# Side-chain replacements in a nanobody against a STAS domain protein

The target was a STAS domain-containing protein from Ignavibacteriota.

Target sequence: MPEIKKSYKESDSIKSVVLEINEDNLGLNQFTLLNDAVKEEISGGIKSVHLDLSGLNTINSSGLGILISCLKSAKNSNAELKLLNCNEKILSILKLTKLDKVFDL

Starting nanobody, numbered sequentially along the chain: QVQLQESGGGLVQPGGSLRLSCAASGLTPGIRVLSWYRQAPGKERELVATTVSDVDVRQYADSVKGRFTISRDNAKNTVSLQMNSLKPEDTAVYYCNLVQITPDSIGEYWGQGTQVTVSS

Co-folded model of the target and the binder:
């Protein structure tokens, strides 16, 4: 069952992908699949990865750890990672943990 | 129990430099978001700089960009703030902040603060 939708685009010769999680509440397995997808896209030459979180109601500490792991993978390959469409609850959790600044939100 | 201790504050003339250090103890394995905040008399506490234990990300308040540098030493569990070209408006108590993220929990910890005074 596909759990991550991918959308590709190119702007100014920079290829990017939008990865969308098609679930409203994620466990560790779904975040692990997200991290693997990020690594796969970067290994394929993508330099800008956008994680679309519009399908999430909330996020727990394991999910925060996976988002940071995704960021680490992008930084290690000189790729950009951005979070899109965080709802108010997710933004509040990111602010509480100071991760809003880490992800430049 | 996590404890944070700041050091390196003091009195310095405008244009001078100071290096703040924050030593952490009682840490558990996990991801750590490390920040410096400051609070001047009569003002709200404000973020100065942020980094993450395992990721080369550094974010700064606009008022300190180009003058302050956050760094970390994971082997010594310390985070530092190099403050150059200091101005009177940098006068504040500087606080170390740590957010520890593990698979099971999130914890936030503050140090007691160290005074930085920039004055003639």
């Amino acid at each position: 069952m596909p759990e991550i939708k991918k959308s590709y685009k190119e702007s100014d010769s920079i290829k990017s992908v939008v990865l969308e999680i098609n679930e409203d509440n994620l466990g560790l397995n779904q975040f692990t699949l997200l991290n693997d997808a990020v690594k796969e896209e970067i290994s394929g030459g993508i330099k800008s990865v956008h994680l679309d979180l519009s399908g999430l109601n909330t996020i727990n500490s394991s999910g925060l750890g996976i988002l940071i792991s995704c960021l680490k993978s992008a930084k290690n390959s000189n790729a950009e990672l951005k979070l899109l469409n965080c709802n108010e609850k997710i933004l509040s959790i990111l602010k509480l943990t100071k991760l809003d600044k880490v992800f430049d939100l | 129990q996590v404890q944070l201790q700041e050091s390196g504050g003091g009195l310095v003339q405008p244009g001078g430099s100071l290096r703040l250090s924050c030593a952490a103890s009682g840490l558990t394995p996990g991801i750590r978001v490390l920040s410096w905040y400051r609070q001047a008399p009569g003002k709200e506490r404000e973020l100065v700089a942020t980094t993450v234990s395992d990721v080369d990300v550094r974010q700064y308040a606009d008022s300190v960009k180009g003058r302050f540098t956050i760094s970390r030493d994971n082997a010594k569990n310390t985070v530092s703030l190099q403050m150059n070209s200091l101005k009177p408006e940098d006068t504040a108590v500087y606080y170390c902040n740590l957010v520890q993220i593990t698979p099971d929990s999130i914890g936030e910890y503050w140090g007691q603060g160290t005074q930085v005074t920039v004055s003639s």

All structures and changes in binding described here were computed, and none was measured.

## Design 1: V52I/V57I

Two valines in the binder's CDR2 each gained a carbon. V52 had rested against target V102, and V57 against target L71, K75 and V102. The pair was predicted to be beneficial, and this design became the parent. I57 kept the same partners, while I52 also reached target I68. Fuller coverage of this hydrophobic patch probably helped, though neither replacement was tested alone.

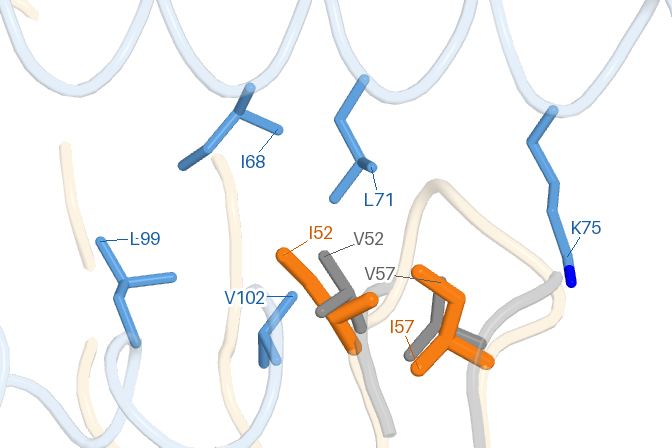
V52I/V57I beside target I68, L71, K75 and V102, with old side chains gray, new ones orange and target residues blue. Each close-up shows one of several predicted models, with close polar atoms joined by dashes; the text goes by what most predictions agree on, which may be fewer bonds.

## Design 2: I101F/S105T

In CDR3, I101 had lain against target L99, and S105 had only grazed target S61. The calculation strongly disfavored the replacements and gave no reliable binding mode. A rigid phenyl ring may not have fitted where isoleucine did, but the threonine could also have contributed.

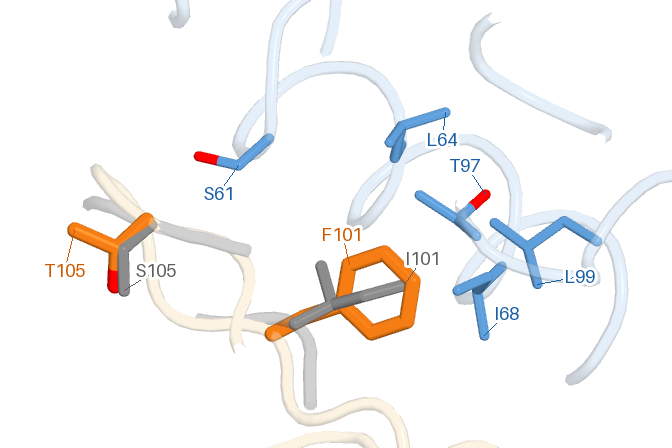
I101F/S105T with target S61, L64 and L99.

## Design 3: I52M/V55E

Methionine replaced I52, which had bridged target I68 and V102, and glutamate replaced V55, which had leaned on target K72 and K75. This design came out far behind in the prediction, with no dependable placement. An acid beside two lysines looks attractive, but their stems are hydrocarbon and may have been better served by a nonpolar neighbor.

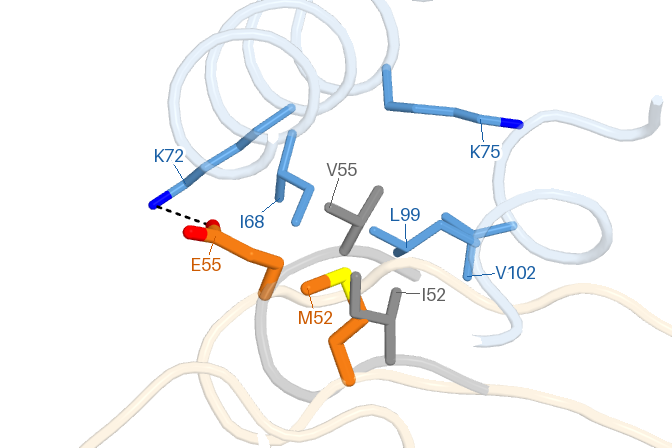
I52M/V55E with target I68, K72, K75 and V102.

## Design 4: V55I/Q100L/D104T/E108M

In the parent, V55 touched target K72 and K75, Q100 had no consistent partner, D104 brushed target S61, and E108 formed a salt bridge with target K98. The design was predicted to bind better, and all four replacements were carried forward.

I55 added target L71, T104 made a backbone hydrogen bond to target S61, and M108 met target L96, while L100 stayed out of steady contact. The salt bridge was gone, but binder Y37 now hydrogen-bonded to target K98. Together, the added nonpolar contact and hydrogen bonds apparently outweighed the lost ion pair.

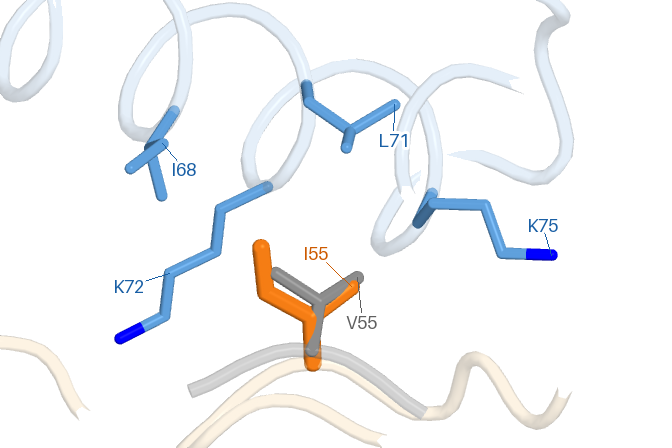
V55I with target L71, K72 and K75.

## Design 5: S35R/I55N/T102V/S105G

Binder S35 had skimmed target K98, I55 had covered target L71, K72 and K75, and T102 and S105 had made backbone hydrogen bonds to target S61. The set was predicted to be strongly deleterious. No trustworthy complex emerged, leaving several suspects: arginine near a lysine, a polar amide facing leucine, and a glycine loosening CDR3.

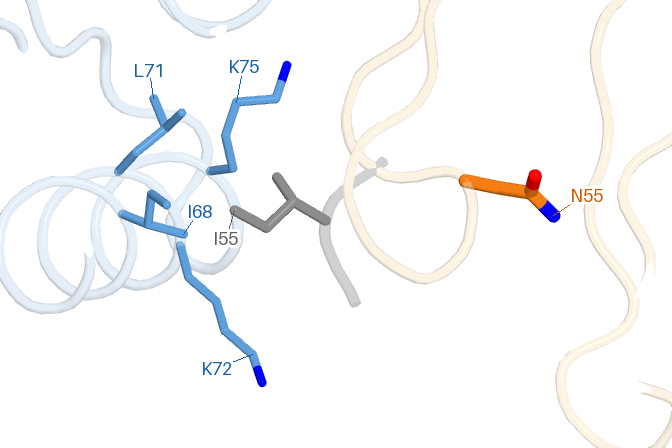
I55N laid onto the parent's pose, with target L71, K72 and K75.

## Design 6: T102W/P103Q

Both old residues had used backbone hydrogen bonds, T102 to target S61 and P103 to target S61 and S62. Predicted binding was much worse. W102 made no lasting contact, and Q103 kept only the bond to S61. Side chains influence backbone shape, proline especially, so the loop may have lost the geometry that suited these serines.

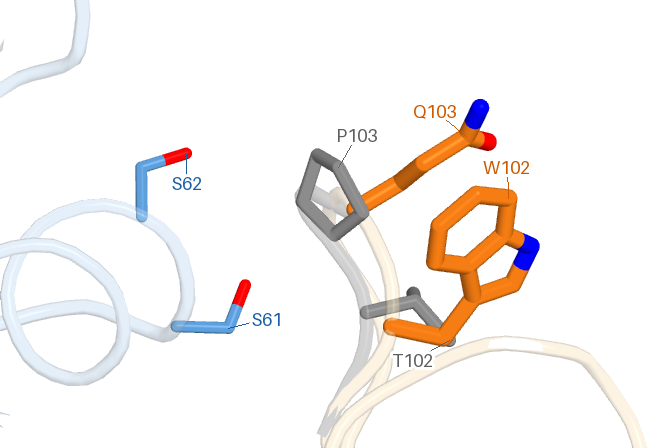
T102W/P103Q with target S61 and S62.

## Design 7: D54Q/I55W/I57Y/I106S

Aromatics replaced I55 and I57, which together had covered target L71, K72, K75 and V102. Binder D54 had been marginally in contact with target K72, and I106 had sat against target S61 and T97. The design fell far behind in the prediction and could not be placed with confidence. The rings may have been too bulky, and serine offered less nonpolar surface at 106.

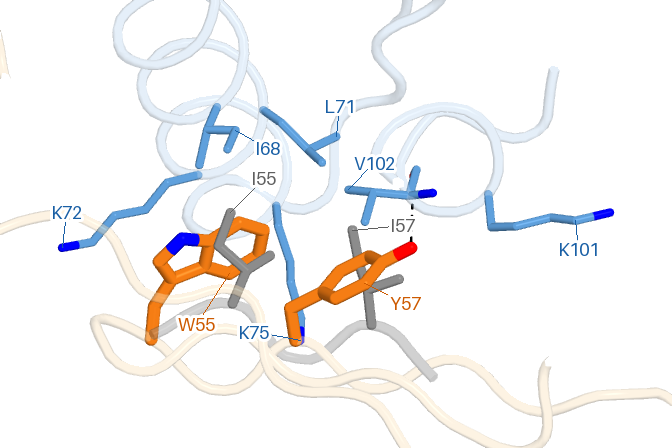
I55W/I57Y with target L71, K72, K75 and V102.

## Design 8: I57F/V99L

Binder I57 had contacted target L71, K75 and V102, and binder V99 had touched target T97. Enlarging both was heavily disfavored by the calculation. The new leucine additionally reached target L99, but F57 lost V102, as did binder I52, and binder I55 lost target L71. The ring plausibly displaced CDR2, a cost that new contacts elsewhere did not repay.

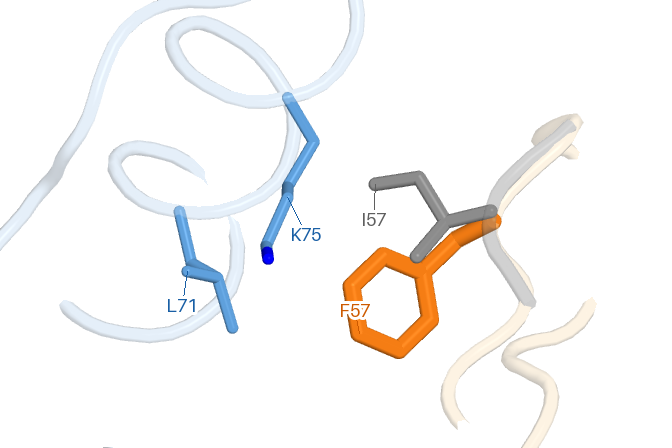
I57F with target L71 and K75, the parent laid onto the new pose.

## Design 9: S35T/I52F/D54S/I55V

Binder S35 and D54 had lightly touched target K98 and K72, respectively. I52 had spanned target I68 and V102, and I55 target L71, K72 and K75. The design was predicted to bind far worse, and its position on the target was uncertain. Valine at 55 had been accommodated earlier, which casts some suspicion on crowding by F52.

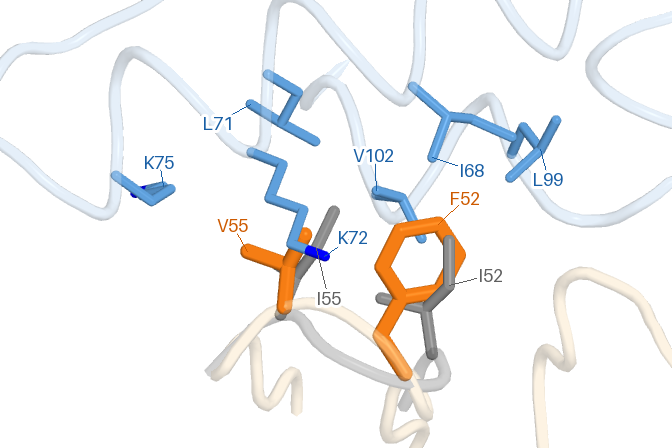
I52F/I55V with target I68, L71, K72 and V102.

## Design 10: V33A/S35N/D54E/I57N

Here V33 had rested on target L99 and I57 on target L71, K75 and V102, whereas binder S35 and D54 were peripheral. The prediction went sharply against the combination and yielded no convincing complex. Shrinking one hydrophobic side chain and making another polar probably removed useful packing from both CDR1 and CDR2.

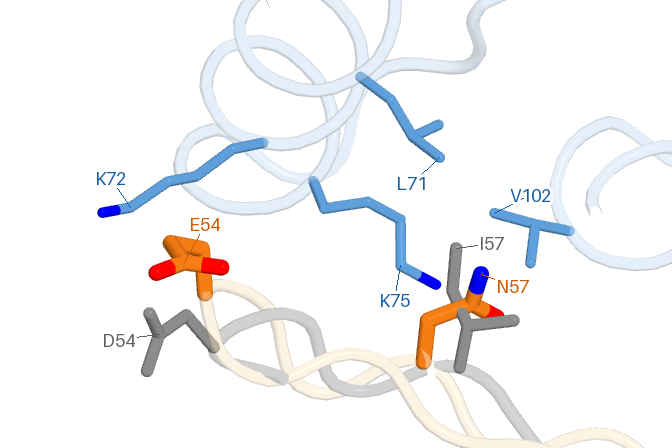
D54E/I57N with target L71, K72, K75 and V102.

## Design 11: I31R/P103Y

Binder I31 had touched target I68, and the P103 backbone had bonded to target S61 and S62. The pair was predicted to be deleterious. R31 retained I68 and hydrogen-bonded to target S69, but brought its positive charge close to target K72, which gained a salt bridge with binder D54. Y103 lost the bond to S62, and binder T104 its bond to S61. Either charge repulsion or the disturbed CDR3 could explain the decline.

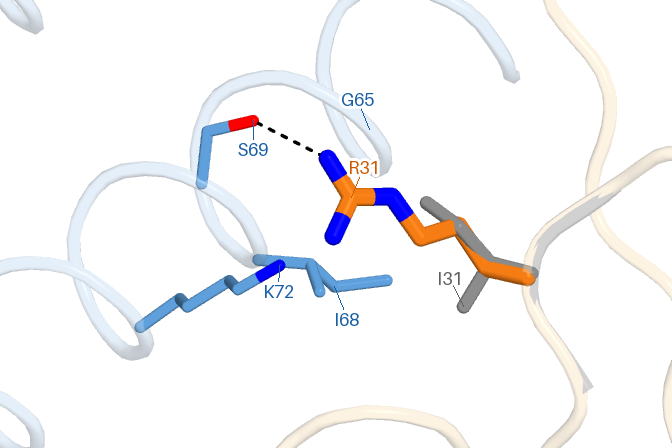
I31R with target I68, S69 and K72.

## Design 12: I31F/I52V/I55V/I101D

Four binder isoleucines were replaced. I31, I52 and I55 had lined the target surface around I68, L71 and V102, and I101 had contacted target L64 and L99. The calculation placed this design far below the parent, without a settled binding mode. Burying aspartate against leucines would be costly, and the valines trimmed CDR2 as well.

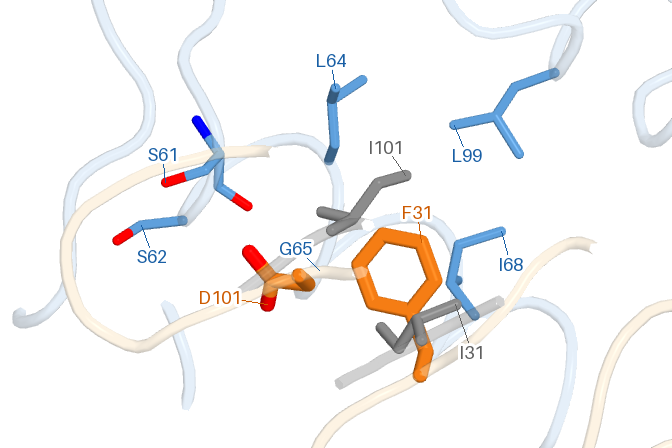
I31F/I101D with target L64, I68 and L99.

## Design 13: V33T/I57V

Binder V33 had lain against target L99, and I57 against target L71, K75 and V102. The change was predicted to be roughly neutral, so the parent was retained. T33, similar in shape to valine, kept L99 and added a hydrogen bond to the backbone of target T97. V57 held only V102, and binder P103 lost its bond to target S62. Gains and losses may have cancelled, or each may have been small.

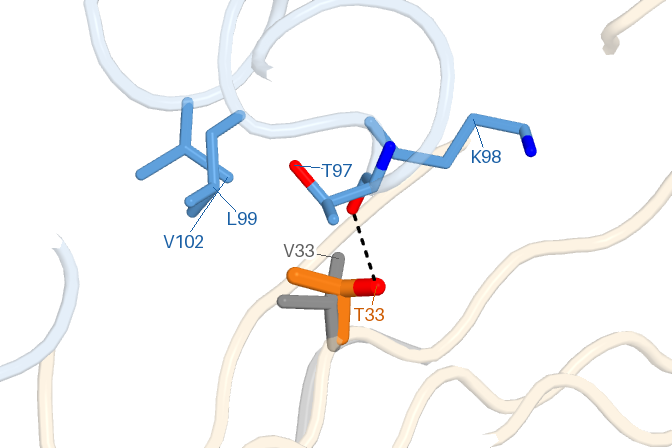
V33T with target T97, K98 and L99.

## Design 14: D54P/T104L

Binder D54 had just reached target K72, and T104 had made a backbone hydrogen bond to target S61. This pair was strongly disfavored in the prediction. P54 only grazed target I68 and K72, L104 lost the hydrogen bond, and binder I57 came away from target V102. Proline may have distorted CDR2 while leucine unsettled CDR3.

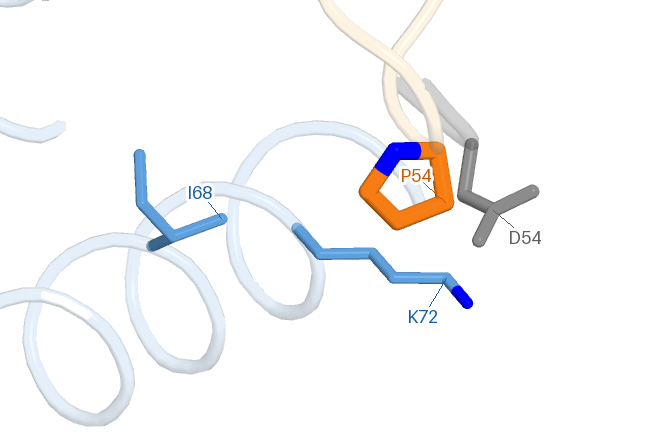
D54P with target I68 and K72.

## Design 15: R32L/D54I

Two charged binder residues became aliphatic: R32, which had no regular target partner, and D54, at the fringe of target K72. The design came out ahead in the prediction and became the parent. I54 settled against target I68 and K72, while L32 still had no stable contact, and binder P103 lost a hydrogen bond to target S62. Extension of the hydrophobic face of CDR2 is the likeliest reason for the gain, although an indirect effect of L32 cannot be excluded.

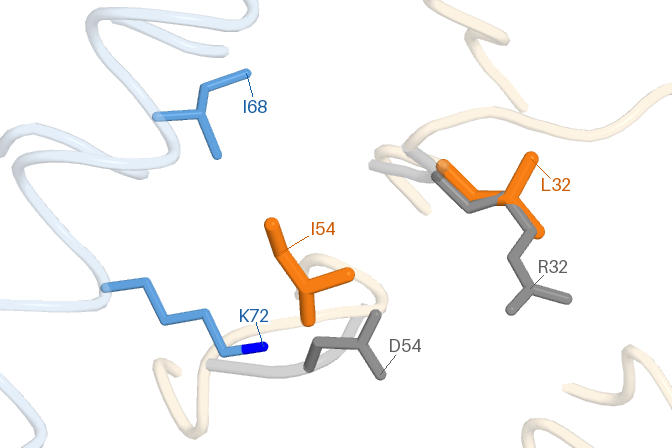
R32L/D54I with target I68 and K72.

## Design 16: V33L/S35K/T102I/S105N

In this parent, V33 contacted target K98 and L99, S35 brushed K98, and the T102 and S105 backbones bonded to target S61. The replacements were predicted to weaken binding greatly. Both backbone bonds survived, L33 met target T97 and L99, and K35 lay along K98 and bonded to the T97 backbone. However, binder Y37 lost its hydrogen bond to K98, I52 lost target I68, and I57 lost target V102. The larger CDR1 residues may have wedged the surfaces apart.

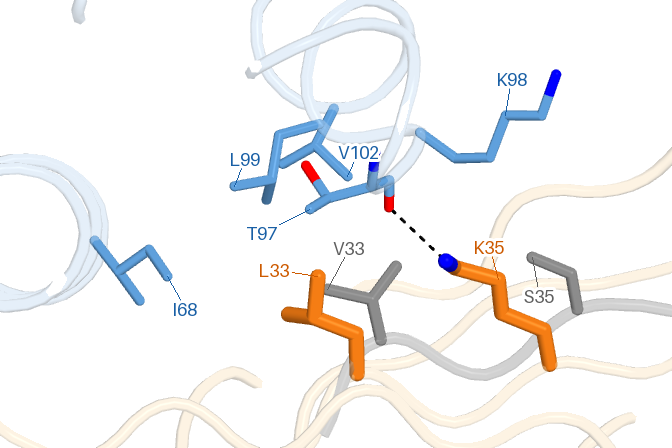
V33L/S35K with target T97, K98 and L99.

## Design 17: L32K/I52V/I54D/I55V

Lysine replaced L32, which had no steady partner, and three CDR2 isoleucines that had covered target I68, L71, K72, K75 and V102 reverted to their starting residues. The computed result was a large loss. V55 kept its partners, but V52 and D54 both gave up I68, and D54 scarcely reached K72. This supported a role for covering I68, without isolating it.

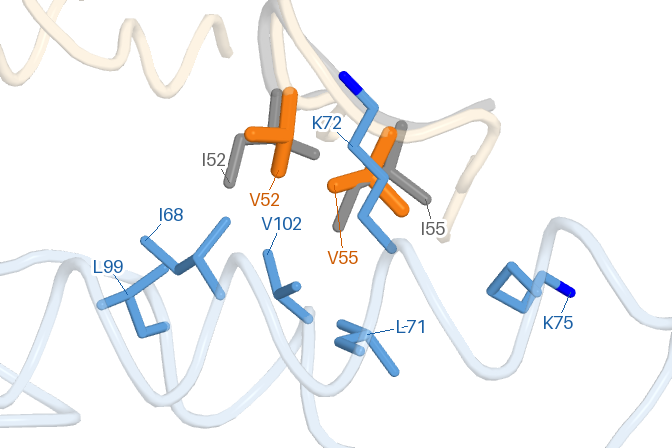
I52V/I55V with target I68, L71, K72 and V102.

## Design 18: I52R/I54P/P103Y/S105T

Binder I52 and I54 had shared target I68 and touched target V102 and K72, respectively, while P103 and S105 had made backbone bonds at target S61 and S62. The design was predicted to bind much worse, with no credible pose to inspect. A charge in the hydrophobic patch could account for that, as could adding proline to one loop and removing it from another.

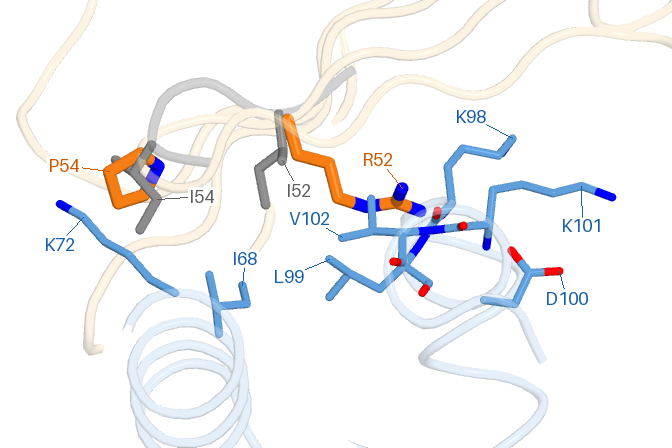
I52R/I54P laid onto the parent's pose, with target I68, K72 and V102.

## Design 19: S35L/I55L

Leucine replaced both S35, at the edge of target K98, and I55, which had lain across target L71, K72 and K75. The calculation judged this highly deleterious. L35 pressed against K98, but binder V33 and Y37 lost their packing there. L55 no longer reached K75, and binder I57 lost target V102. Bulk at 35 may have displaced its neighbors, and the altered branching at 55 may have fitted less well.

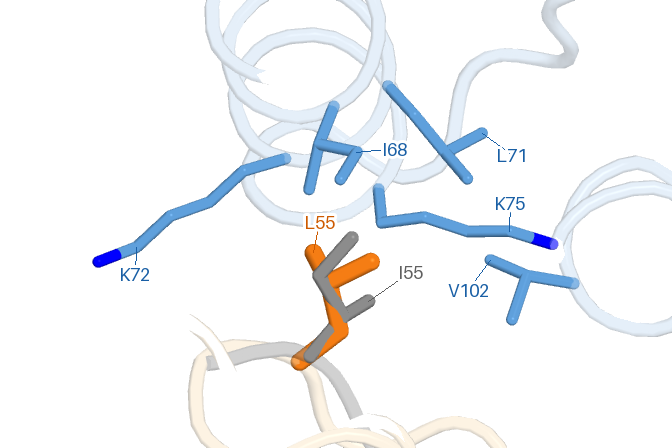
I55L with target L71, K72 and K75.

## The final design: R32L/V52I/D54I/V55I/V57I/Q100L/D104T/E108M

Design 15 was the best overall, combining its own replacements with those of designs 1 and 4. It was predicted to bind far better than the starting nanobody, with a confidently modelled interface.

Final sequence: QVQLQESGGGLVQPGGSLRLSCAASGLTPGILVLSWYRQAPGKERELVATTISIIDIRQYADSVKGRFTISRDNAKNTVSLQMNSLKPEDTAVYYCNLVLITPTSIGMYWGQGTQVTVSS

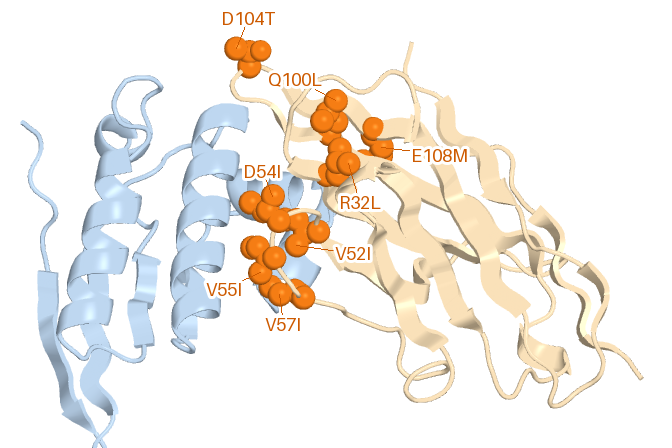
The final complex, with the target pale blue, the binder pale orange and side chains that differ from the start as orange spheres.

## What this target wants from a binder

The predictions favored isoleucines at binder positions 52, 54, 55 and 57, covering target I68, L71 and V102 and lying against K72 and K75. Valine at 57 was tolerated alongside V33T. In CDR3, they favored keeping I101 against target L99 and a T102, P103, T104, S105 segment whose backbone bonded to target S61 and S62. Around target L96 to L99, the preferred binder had valine or threonine at 33, a small serine at 35, Y37 bonded to target K98, and methionine at 108.

Designs with aromatics, proline or new charges in CDR2, larger residues at 33 or 35, or replacements at 101 to 103 were all disfavored, though these changes always came in combination. A new contact was not enough when established ones were lost, and every design that visibly parted binder position 57 from target V102 came out far behind in the prediction.